Engineer: How does a nanobody grip a site where greasy side chains on a sheet lie among threonines and acids? The target is a galectin from the conger eel, Conger conger.

Target sequence: MTVEFKNMSFKSGMELKVTGSPNKNASRFVIEVRESDENIALHFTPTFCGVIIMNSMKDGVWGEEVRSSHFPYQCLQEFVVTITFTDTAFYINLHDGHMLEFPNRLQKMRYDFIKIFDDVKVNGMDMK

Starting nanobody: QVQLVESGGGLVQPGGSLRLSCVASGFTISTSSMNWFRQAPGKEREFVAGVLSQSGVTYYADSVKGRFTVSRDDAKNTVYLQMNSLKPEDTGVYYCKRDGFRNLPPLWGQGTQVTVSS

Analyst: It has to cover nonpolar surface while giving buried polar groups partners. Every structure and binding outcome here is computed, not measured. Numbering runs sequentially along each chain, without an antibody scheme.

At the start, the binder's CDR1 and CDR2 loops hydrogen-bond to target Glu101. Its CDR3 lays Phe101 on the sheet and pairs Lys97 with target Asp87, while framework Phe37 and Phe47 touch target Thr88.

Engineer: What do Tyr59Trp in CDR2 and Gly100Asn in CDR3 do to the binder?

Analyst: Predicted affinity rises, and this becomes the working design. Tyr59 hydrogen-bonds to the backbone of target Thr88 and touches Pro103. Trp59 gives up that bond but spreads over target Thr88, Pro103, Asn104, Arg105 and Gln107. Position 100 only grazes the target either way, and binder Asp99 gains packing against target Tyr91. The broader ring may explain the gain, though neither replacement is tested alone.

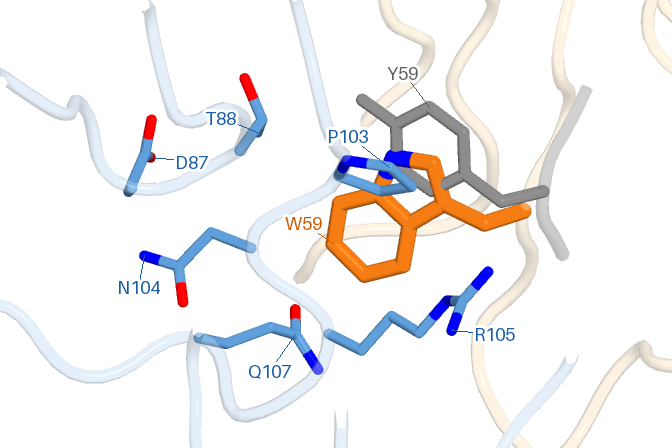
Tyr59Trp near target Thr88, Pro103 and Arg105, with the old side chain gray, the new one orange and target residues blue. Here and below, any dashes link polar atoms that lie close in one sampled model; the text goes by what most predictions agree on, which may be fewer bonds.

Engineer: How about Ser32Ala in CDR1 with Trp59Tyr?

Analyst: This mutant is a far poorer predicted binder, with no reliable placement on the target. Ser32 has no lasting target contact, while Trp59 has a broad one. Yet the starting design docks with Tyr59, so contacts alone don't explain so large a loss.

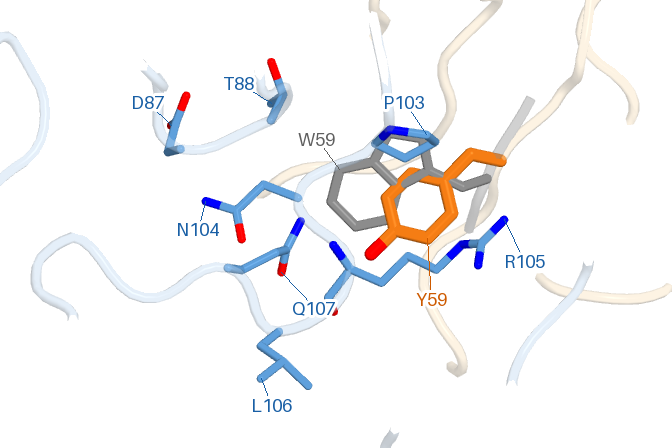
Trp59Tyr beside target Thr88, Pro103 and Gln107.

Engineer: And Leu52Val in CDR2 with Phe101Tyr?

Analyst: Predicted affinity falls sharply, and the docking becomes uncertain. In the working design, Leu52 rests on target Glu101, Phe102 and Pro103, and the binder's Phe101 on target Thr84, Tyr91 and Met99. Valine shortens the reach and tyrosine adds a hydroxyl to accommodate; either could be costly.

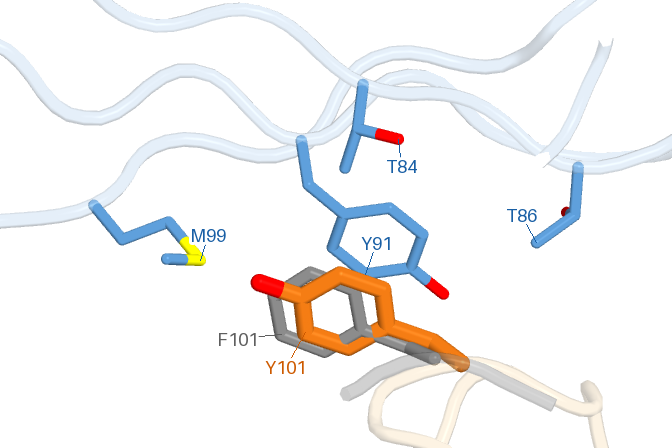
Phe101Tyr by target Thr84, Tyr91 and Met99.

Engineer: What happens with Ser55Leu and Val57Ala, both in CDR2?

Analyst: Predicted affinity drops steeply, and no dependable complex emerges. Ser55 has no consistent target contact, but Val57 meets target Val66. Alanine may be too short to keep that nonpolar contact, though Leu55 could also disturb the loop.

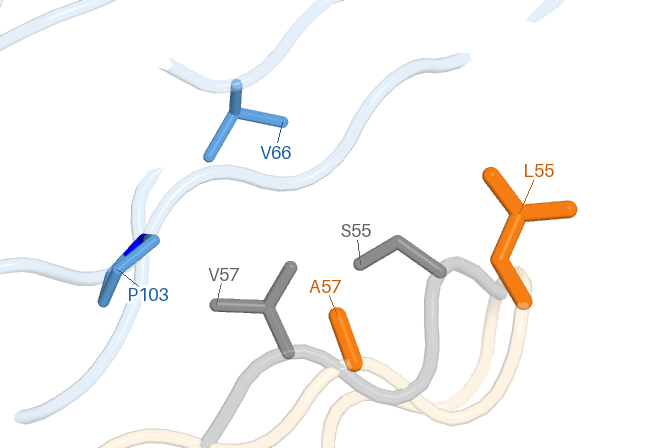
Val57Ala and Ser55Leu with target Val66 and Pro103.

Engineer: Suppose Leu52Val is paired with Trp59Tyr?

Analyst: The pair makes a much poorer predicted binder, without a trustworthy pose. Leu52 and Trp59 both lean on target Pro103, so shrinking them together may uncover its nonpolar ring.

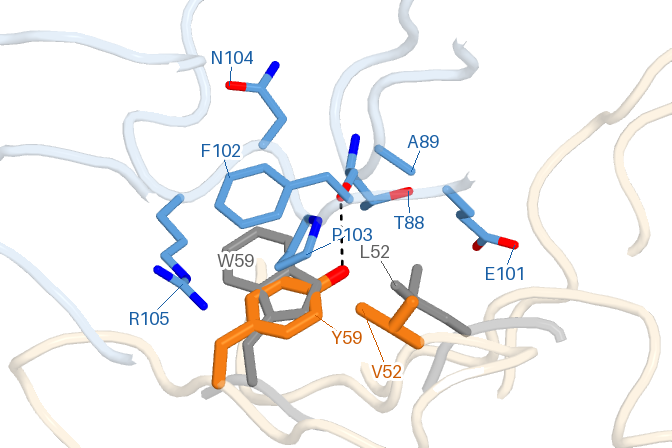
Trp59Tyr and Leu52Val around target Glu101, Phe102 and Pro103.

Engineer: And Leu52Val with Asn100Pro?

Analyst: Predicted affinity falls a long way, leaving the binder's position unresolved. Asn100 only brushes target Thr86, but proline could constrain CDR3. Every mutant carrying Val52 fares badly, which suggests the leucine's reach matters without isolating it.

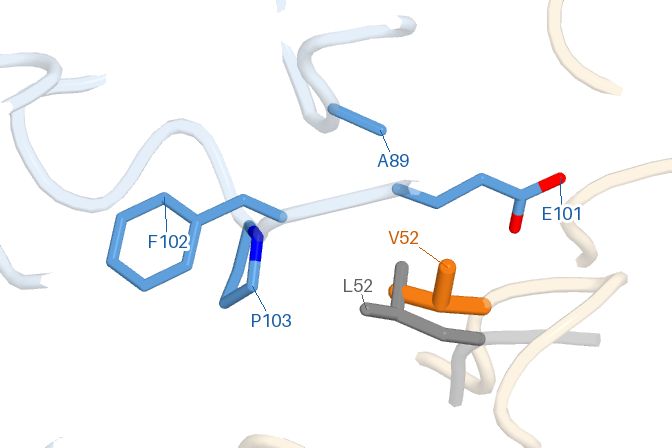
Leu52Val near target Ala89, Glu101 and Pro103.

Engineer: What of Ser53Leu in CDR2 and Asp99Glu in CDR3?

Analyst: They give a far poorer predicted binder that finds no convincing fit. Ser53 hydrogen-bonds to target Glu101 through both backbone and hydroxyl, and leucine has no hydroxyl. Asp99 bonds to target Thr86, Thr88 and Tyr91, despite the like charge of nearby Asp87. Glutamate's extra carbon may misalign that network.

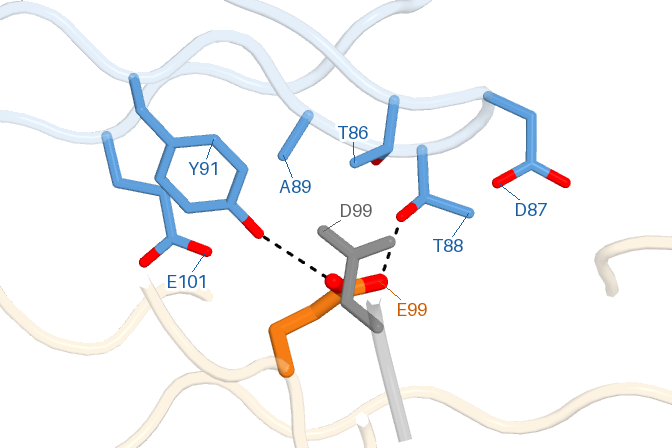
Asp99Glu among target Thr86, Asp87, Thr88 and Tyr91.

Engineer: How does Ser53Leu fare with Phe101Asn?

Analyst: Predicted affinity falls heavily, and the binding geometry is unclear. Besides removing the Ser53 hydroxyl, this swaps the ring covering target Tyr91 and Met99 for a small polar amide, probably a poor cover for that surface.

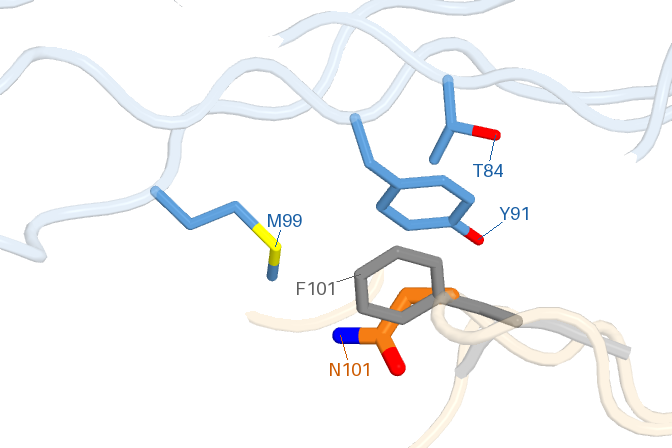
Phe101Asn facing target Thr84, Tyr91 and Met99.

Engineer: What about Val57Phe with Phe101Leu?

Analyst: This is a poorer predicted binder, though by a smaller margin, and its pose is unreliable. Phenylalanine may not fit where Val57 meets target Val66, and leucine lacks the flat face that the binder's Phe101 offers the sheet.

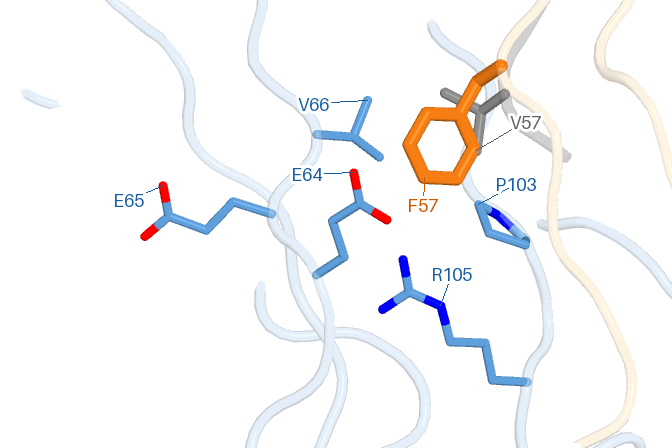
Val57Phe near target Glu64, Val66 and Pro103.

Engineer: And Ser33Val in CDR1 with Phe101Trp?

Analyst: Predicted affinity rises substantially, and both replacements join the working design. Ser33 hydrogen-bonds to target Glu101, whereas Val33 packs against target Ala89, Tyr91 and Glu101. Trp101 covers the same target residues as phenylalanine, with a larger ring. Binder Asp99 loses its packing on target Tyr91 but keeps the hydrogen bond. Fuller burial of the nonpolar patch plausibly outweighs the losses, although the credit can't be divided.

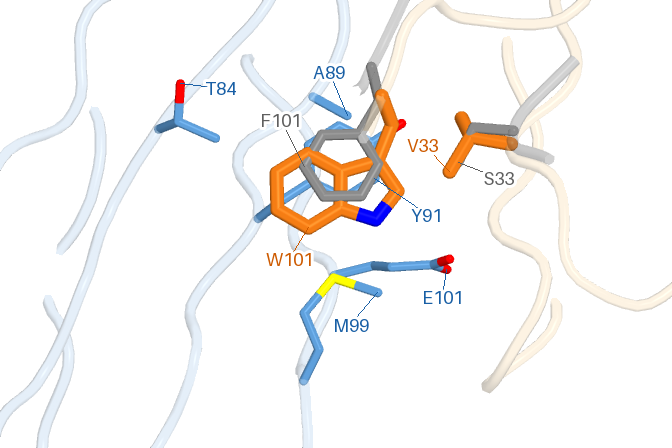
Phe101Trp and Ser33Val over target Ala89, Tyr91, Met99 and Glu101.

Engineer: From there, what do Ser53Lys and Trp59Thr do?

Analyst: They make a much poorer predicted binder, with no settled pose. Lysine could in principle pair with target Glu101, but may be too long to replace serine's close hydrogen bond. Threonine also removes the ring that now lies on target Thr88 and Pro103.

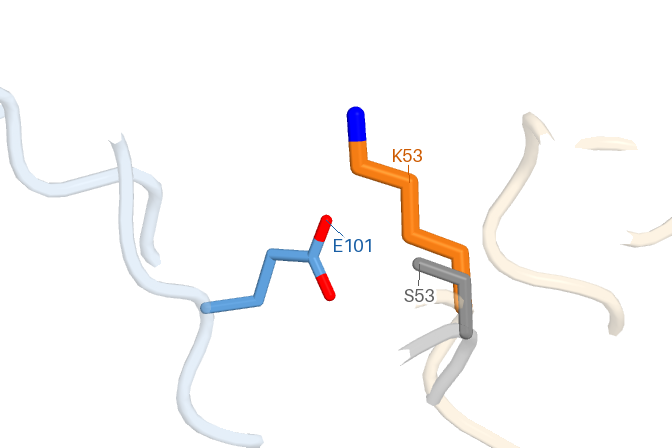
Ser53Lys beside target Glu101.

Engineer: How about Leu52Ile with Trp59Tyr?

Analyst: Predicted affinity falls markedly. Ile52 keeps target Glu101 and Pro103 but loses Phe102. Tyr59 still touches Pro103, and trades packing on target Thr88 for a hydrogen bond to its backbone. That bond apparently cannot offset the combined changes in shape.

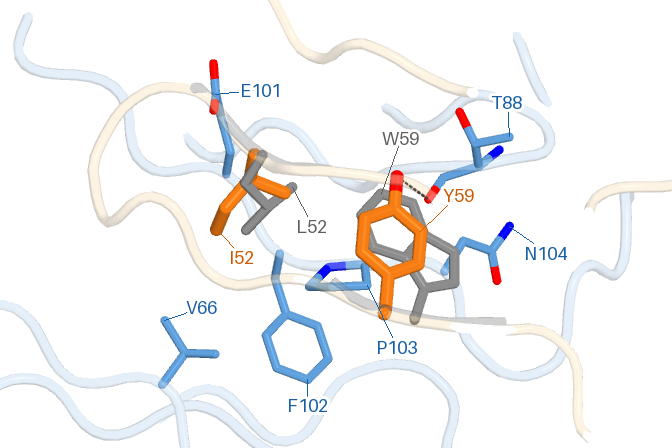
Leu52Ile and Trp59Tyr near target Thr88, Phe102 and Pro103.

Engineer: And Trp59Tyr with Trp101Arg?

Analyst: The mutant is a poorer predicted binder. Tyr59 makes the same trade at target Thr88. Arg101 still lies along target Tyr91 and Met99 but loses Thr84, and its charge probably suits this uncharged patch less than an aromatic ring does.

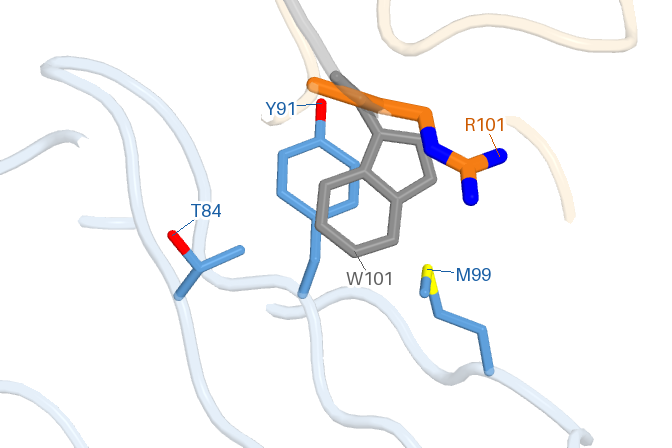
Trp101Arg against target Thr84, Tyr91 and Met99.

Engineer: What comes of Leu52Ile with Ser53Ala?

Analyst: Predicted affinity falls by a wide margin. Here Ile52 touches the same target residues as leucine. Ala53 keeps the backbone bond to target Glu101 but loses the side-chain one, and binder Gln54 stops packing on that glutamate. This points toward the serine hydroxyl, though isoleucine's branching may contribute.

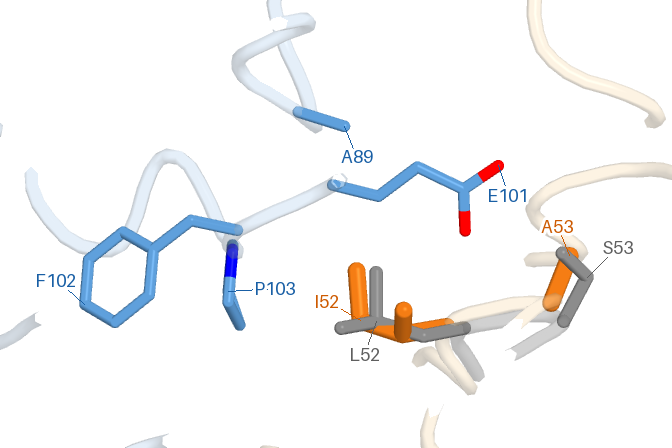
Leu52Ile and Ser53Ala by target Glu101, Phe102 and Pro103.

Engineer: What about Val57Gly with Arg102Tyr in CDR3?

Analyst: The result is a poorer predicted binder. Gly57 loses target Val66, and binder Leu52 slips off target Phe102. Arg102, salt-bridged to target Glu15 at the start, has no stable contact in the working design, and Tyr102 only skims that acid. Looser CDR2 packing seems the likelier cause.

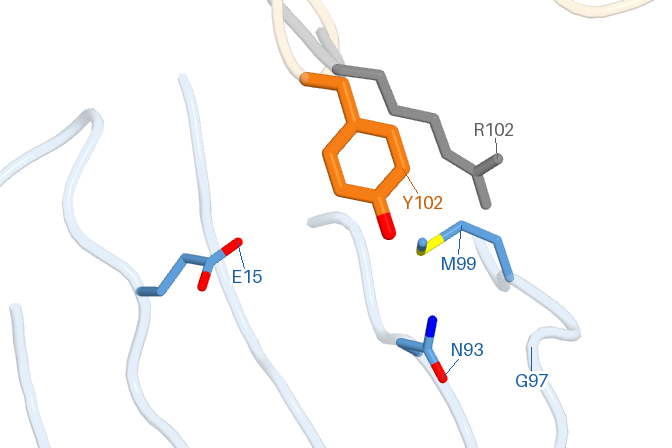
Arg102Tyr near target Glu15 and Met99.

Engineer: And Asn35Ile in CDR1 with Leu52Ser?

Analyst: Predicted affinity falls greatly, and the binder cannot be placed with confidence. Asn35 both touches and hydrogen-bonds to target Thr88, a bond isoleucine's side chain cannot make. Serine removes most of Leu52's nonpolar bulk. Either change could undermine the fit.

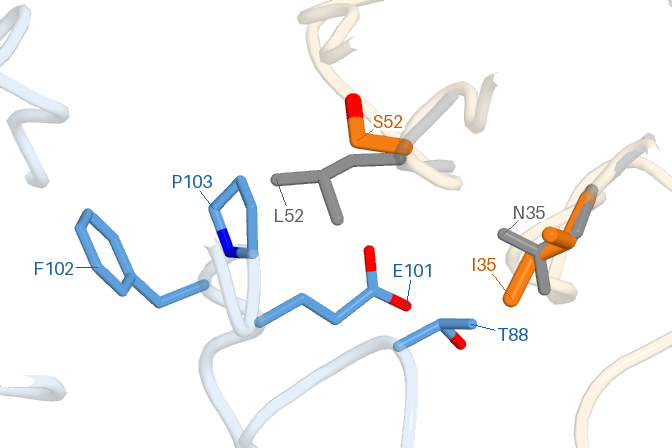
Leu52Ser and Asn35Ile near target Thr88, Glu101 and Pro103, with the mutant laid onto the working design's pose.

Engineer: How do Val57Trp and Trp59Ile fare?

Analyst: Predicted affinity falls. Trp57 leaves target Val66 for Glu64, Pro103 and Arg105, while Ile59 keeps target Pro103 and exchanges Thr88 for Arg105 and Gln107. The binder appears to shift: its Val33, Phe47 and Leu52 gain contacts, but its Asn35, Phe37 and Phe47 stop packing on target Thr88. The new contacts seem not to repay that loss.

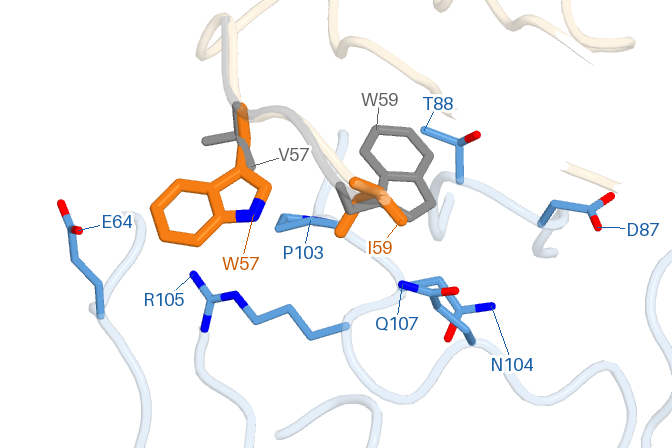
Trp59Ile and Val57Trp near target Glu64, Thr88, Pro103 and Arg105, with the working design laid onto the new pose.

Engineer: Which design comes out best overall?

Analyst: The one carrying Ser33Val, Tyr59Trp, Gly100Asn and Phe101Trp. It is a far better predicted binder than the start, with a confidently modelled interface that also pairs framework Asp62 with target Lys58.

Final sequence: QVQLVESGGGLVQPGGSLRLSCVASGFTISTSVMNWFRQAPGKEREFVAGVLSQSGVTWYADSVKGRFTVSRDDAKNTVYLQMNSLKPEDTGVYYCKRDNWRNLPPLWGQGTQVTVSS

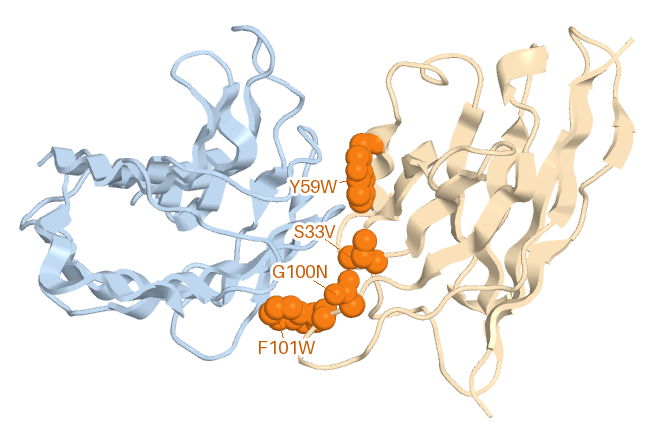
The final complex, target pale blue and binder pale orange, with side chains that differ from the start as orange spheres.

Engineer: So what does this target want from a binder?

Analyst: The predictions favor broad nonpolar cover beside short, well-placed polar groups. On the sheet, that means a large aromatic, Trp101, over target Thr84, Tyr91 and Met99, with compact Val33 against target Ala89 and Tyr91. They favor Leu52 and Trp59 around target Pro103, and Val57 against target Val66.

For polar partners, they favor Ser53 and Gln54 at target Glu101, Asn35 at target Thr88, Asp99 among target Thr86, Thr88 and Tyr91, and Lys97 opposite target Asp87.

They argue against shortening or reshaping the binder's Leu52, losing its Ser53 hydroxyl, lengthening Asp99, resizing Val57, giving up either of these tryptophans, or loosening the packing around target Thr88. Because every mutant carries a pair of replacements, each single-position preference remains an inference.